# Interface swaps in a nanobody against a DUF5615 protein

The target is a bacterial DUF5615 domain-containing protein.

Target sequence: MEKIKLYIDEDLSDRIAVALRSKGFNVVSAHELDMRGKADKEQLAYATKHGRVLLPRNVKHFVILQREYYEKGMSHNGIVVTDYLPLKELSRRITNFLNVRQRDEIKNSLDWLQNYK

Starting nanobody, numbered sequentially: EVQLLESGGGLVQPGGSLRLSCAASGFTISSANMSWVRQAPGKGPEWVSGIIASGGLTYYARSVEGRFTISRDNSKNTLYLQMNSLRAEDTAVYYCAKIRGVIFPNPERGIDHRGQGTLVTVSS

All structures and effects on binding described here are computed, not measured.

## 1. R100Y/F104M

The starting nanobody is the first template. In its CDR3 loop, R100 forms a salt bridge with target D111, and F104 contacts target S109. In the model, the pair appears to compromise binding. The mutant cannot be placed reliably, so the cause is unclear.

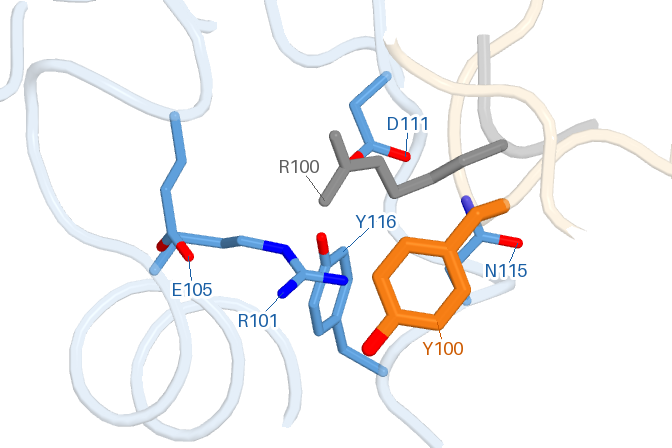
R100Y overlaid on the earlier pose, with the old side chain gray, the new one orange, and target residues including D111 and N115 blue. Dashes in these pictures mark polar contacts in a single prediction; the description keeps to bonds found in a majority of the models.

## 2. S31N/L57T/R100Y

S31 (CDR1) grazes target Q114, L57 (CDR2) rests against target K60, and R100 pairs with target D111. The predicted effect is unfavorable. No dependable pose emerges; R100Y is shared with mutant 1, but neither isolates it.

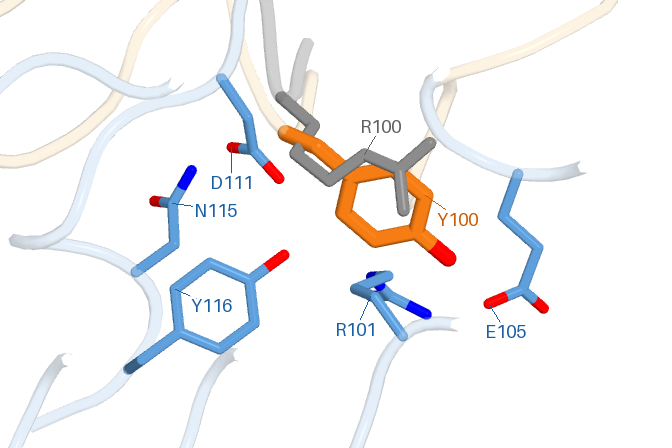
R100Y near target R101, D111 and N115.

## 3. G101R/V102I

In CDR3, G101 brushes target L110 and D111, while V102 contacts target V63 and L110 and pairs with the latter's backbone. The computed result is a large gain in binding, and this mutant becomes the template.

Binder R101 contacts target D111 and hydrogen-bonds to the backbone of target E105. I102 adds contacts with target W112 and Q66, including a backbone hydrogen bond to Q66. Arginine's reach and fuller hydrophobic packing may both contribute.

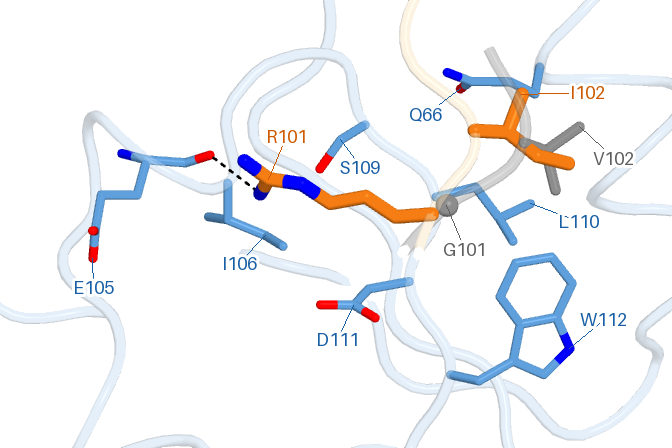
G101R/V102I among target Q66, E105, L110, D111 and W112.

## 4. N33D

N33, in CDR1, lies against target W112. Predicted binding seems far weaker than the template's. The mutant has no reliable pose, but aspartate nearly matches asparagine in shape, suggesting that a negative charge is costly beside this aromatic ring.

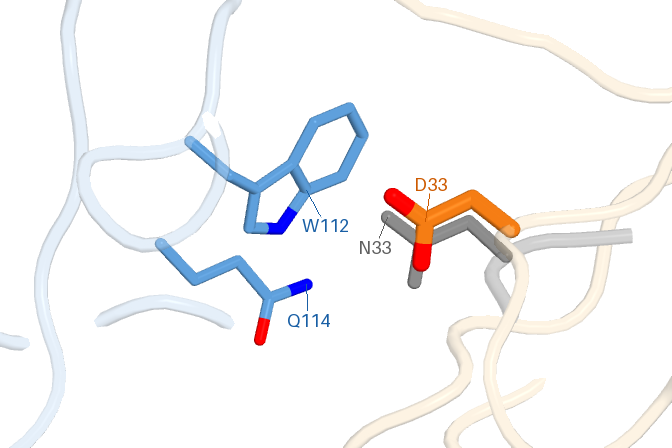
N33D beside target W112 and Q114.

## 5. S31H/L57D/R100H

S31 lacks a steady partner, L57 now meets target K60 and V63, and R100's backbone hydrogen-bonds to target N115. Modelled affinity is sharply lowered. H31 stays unengaged, H100 keeps the bond, and D57 loses target V63. Placing charge near that hydrophobic residue is one plausible cause.

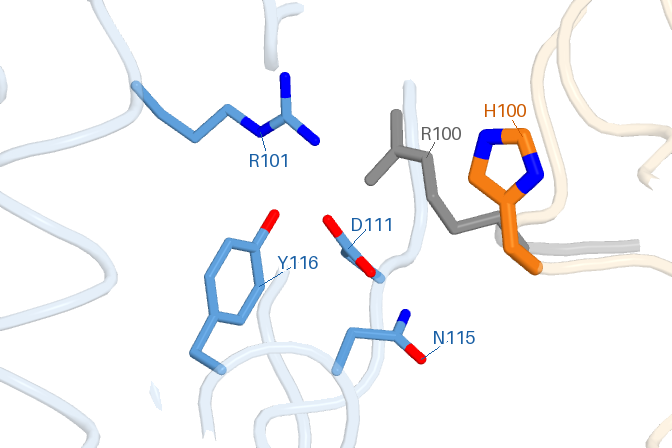
R100H near target D111 and N115.

## 6. I102H

I102 nestles among target V63, Q66, L110 and W112. By prediction, the swap appears to compromise binding severely. No trustworthy pose results; a polar imidazole probably suits this largely hydrophobic site poorly.

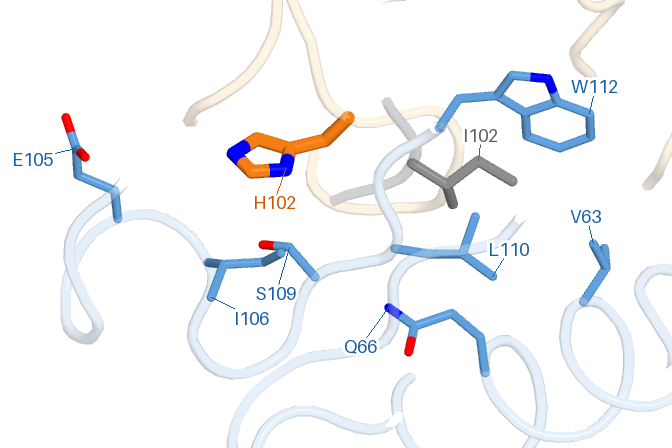
I102H among target V63, Q66, L110 and W112.

## 7. I103D

I103, in CDR3, touches target S109. The computed effect is favorable, and D103 joins the template. It keeps that contact, while neighboring F104 gains one with target R67. A small polar residue may fit better beside serine and let the loop settle.

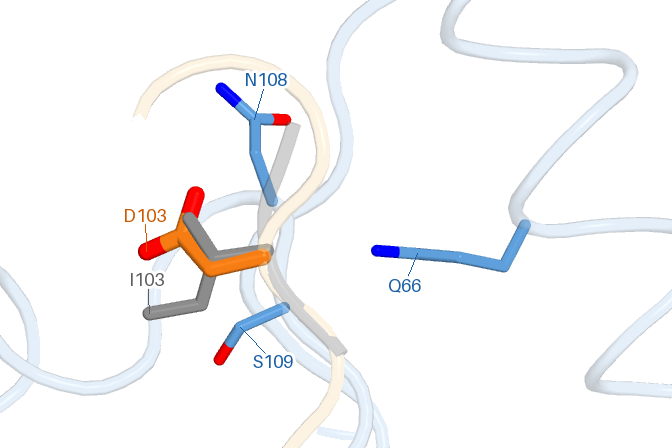
I103D near target Q66, N108 and S109.

## 8. I102H/D103L

I102 sits against target V63, L110 and W112, and D103 against target S109. The modelled result is a large loss of binding. The pose is uncertain, but I102H, already damaging alone, could account for the outcome.

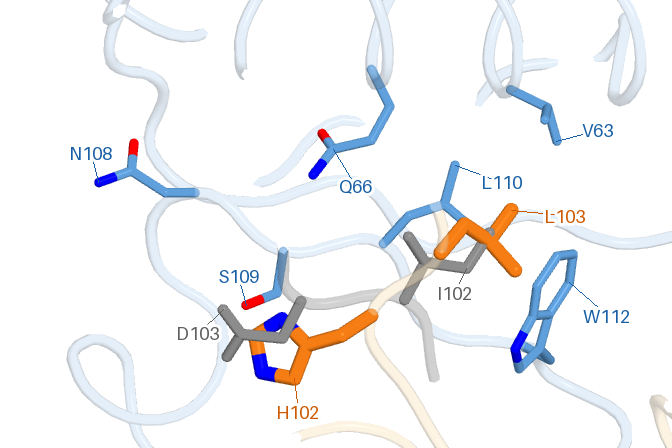
I102H/D103L near target V63, S109, L110 and W112.

## 9. R100F/I102T/R109T

Within CDR3, R100 bonds to target N115, I102 fills the hydrophobic site, and R109 skims target D104. Expected binding strength seems far below the template's. F100 and T102 keep their backbone hydrogen bonds, and T109 has no steady partner. T102 loses isoleucine's packing, suggesting that backbone bonds alone are insufficient, though the other swaps may contribute.

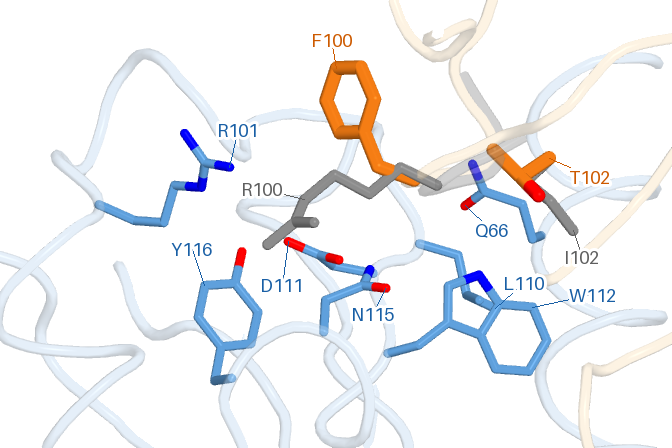
R100F/I102T near target L110, W112 and N115.

## 10. N33M/L57Q/F104Y

N33 contacts target W112, L57 covers target K60 and V63, and F104 lies along target Q66, R67 and Y70. Predicted affinity is lowered. M33 and Y104 keep their partners, whereas Q57 shifts to target V59. Lost hydrophobic cover from position 57 may be responsible.

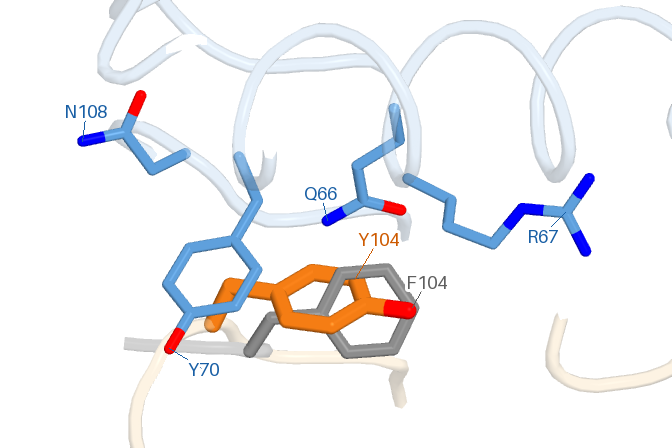
F104Y beside target Q66, R67 and Y70.

## 11. R100K

Binder R100 touches and hydrogen-bonds to target N115, close to the like-charged target R101. In the model, the swap appears neutral, and the template stands. K100 retains only its backbone bond to N115, so arginine's additional contacts look dispensable.

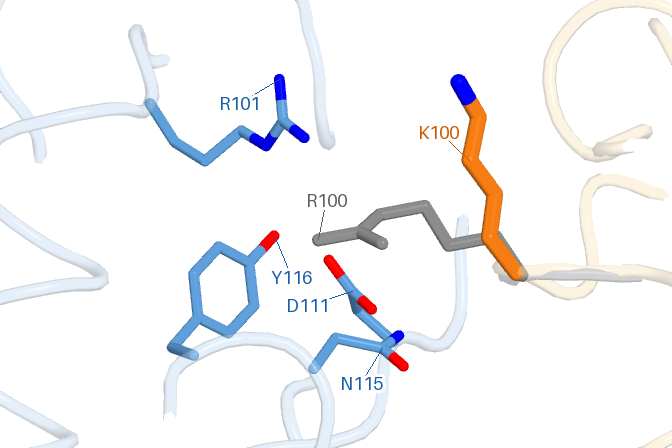
R100K near target R101, D111 and N115.

## 12. Y59Q/D103T/F104Q

Y59 (CDR2) meets target V63, D103 meets target S109, and F104 spans target Q66, R67 and Y70. The prediction is essentially no effect, leaving the template unchanged.

Q59 hydrogen-bonds to the backbone of target V63 and Q104 to target Q66, while T103 only grazes S109. The new bonds may offset losses elsewhere, including the salt bridge from binder E65 to target R67.

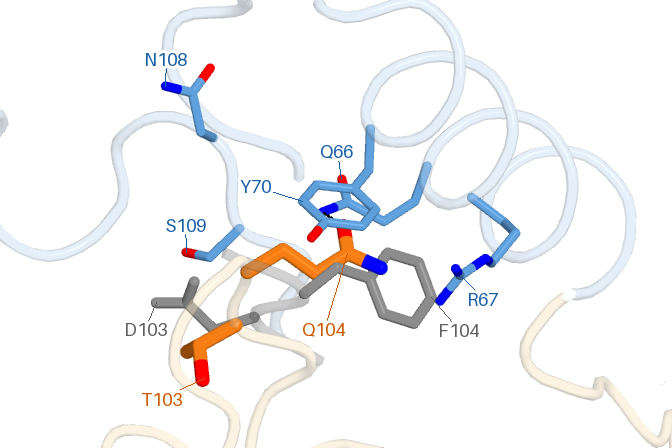
D103T/F104Q near target Q66, Y70 and S109.

## 13. I102M/F104W

I102 occupies the hydrophobic site, and F104 lines the target helix at Q66, R67 and Y70. Computed binding shows a large loss relative to the template. M102 preserves isoleucine's contacts, but W104 retains only target Y70. Tryptophan's bulk or methionine's flexibility could be the cost.

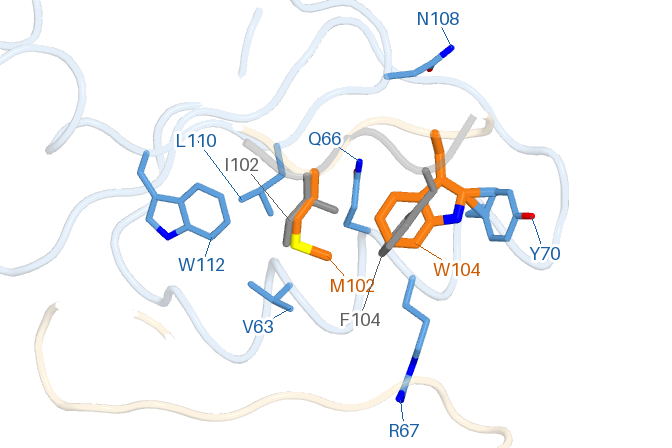
I102M/F104W near target V63, Y70 and W112.

## 14. I52L/L57F/P105T

In CDR2, I52 touches target W112, and L57 target K60 and V63; P105 (CDR3) contacts target Y70. Predicted binding seems stronger, making this mutant the template.

L52 adds target V63, F57 adds target I64, and framework W47 engages target R67 and Y70, while T105 largely releases Y70. Broader hydrophobic cover of the helix probably helps, although no swap is isolated.

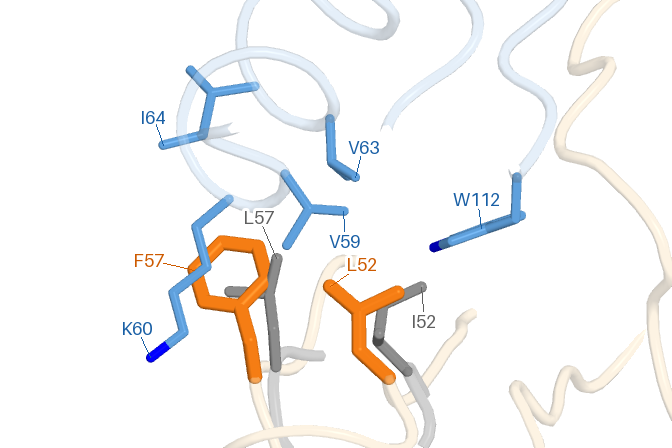
I52L/L57F near target K60, V63, I64 and W112.

## 15. L52F/D103E/F104I

L52 bridges target V63 and W112, D103 touches target S109, and F104 lines the target helix. Modelled affinity is greatly lowered. F52 keeps its partners, E103 hydrogen-bonds to S109, and I104 trades target R67 for N108. Binder W47 and F57 lose helix contacts, suggesting a shift that the new bonds cannot repay.

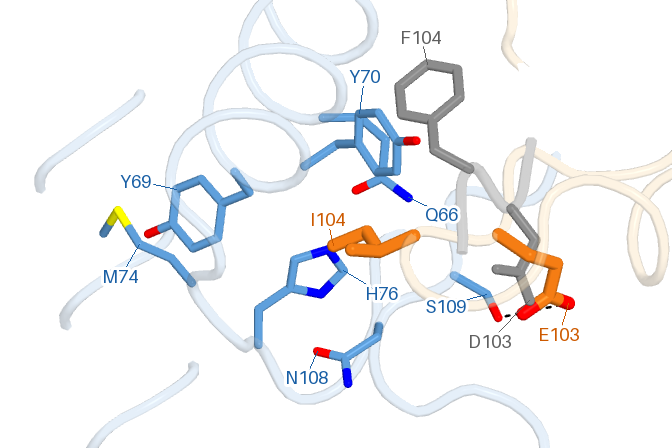
D103E/F104I near target Y70, N108 and S109.

## 16. N33Y/L52D/R100K

N33 and L52 both contact target W112, L52 also reaches target V63, and R100 bonds to target N115. By computation, these swaps appear to weaken binding. Y33 adds a hydrogen bond to target Q114, but D52 disengages. Since R100K alone is neutral on an earlier template, lost leucine packing is a likely cause.

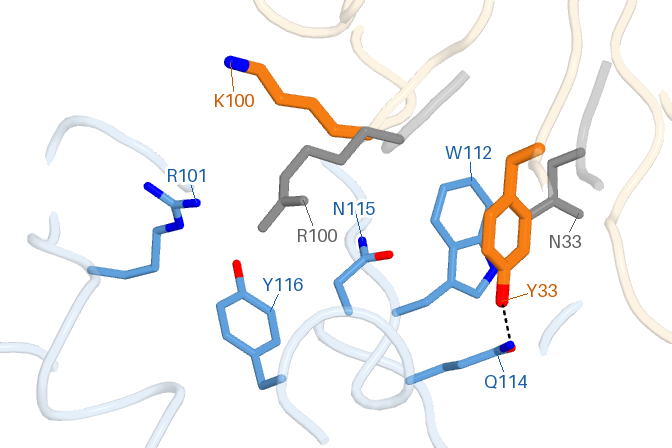
N33Y/R100K near target W112, Q114 and N115.

## 17. N33T/Y59R/I102Y

N33 rests on target W112, Y59 on target V63, and I102 on both and on target L110. The predicted effect is strongly unfavorable. T33 keeps its partner, R59 moves to target I64, and Y102 loses the L110 packing and the bond to target Q66. Tyrosine may be too large here, though the other swaps could share the cost.

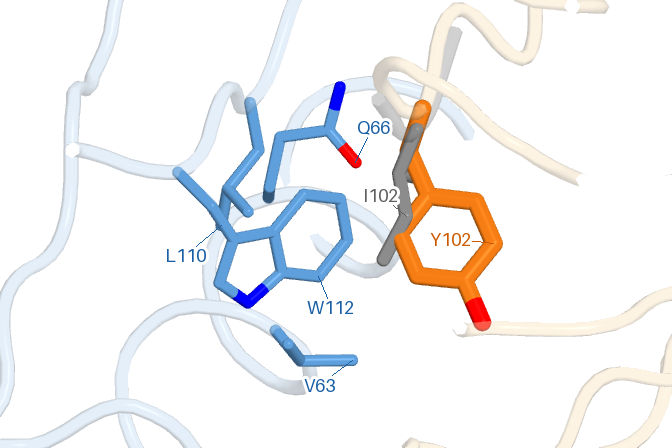
I102Y among target V63, Q66, L110 and W112.

## What the target wants from a binder

The best design is mutant 14, carrying I52L/L57F/G101R/V102I/I103D/P105T. It is predicted to bind far better than the start, with a confidently modelled interface.

Final sequence: EVQLLESGGGLVQPGGSLRLSCAASGFTISSANMSWVRQAPGKGPEWVSGILASGGFTYYARSVEGRFTISRDNSKNTLYLQMNSLRAEDTAVYYCAKIRRIDFTNPERGIDHRGQGTLVTVSS

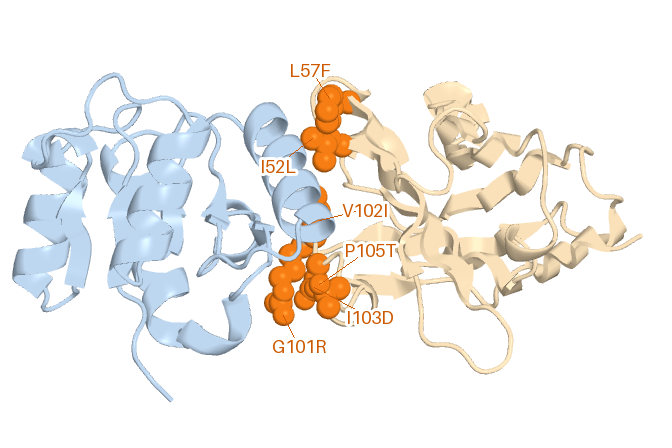
The final complex, with the target pale blue, the binder pale orange, and side chains that differ from the start as orange spheres.

The predictions favor isoleucine at binder position 102, set against target V63, L110 and W112 and anchored by backbone hydrogen bonds. Arginine at 101 accompanies it in the large gain. They also favor aspartate over isoleucine at 103 and accept arginine or lysine at 100.

Along the target helix, the preferred design uses hydrophobic L52, F57 and F104, supported by framework W47 and by salt bridges from binder R62 and E65 to target E71 and R67. Glutamines at 59 and 104 are tolerated in one combination.

The clearest swaps to avoid are I102H and N33D, each strongly disfavored alone. Evidence from combined swaps also argues, less firmly, against threonine, methionine or tyrosine at 102, aspartate at 52, polar residues at 57 and aromatic rings at 100.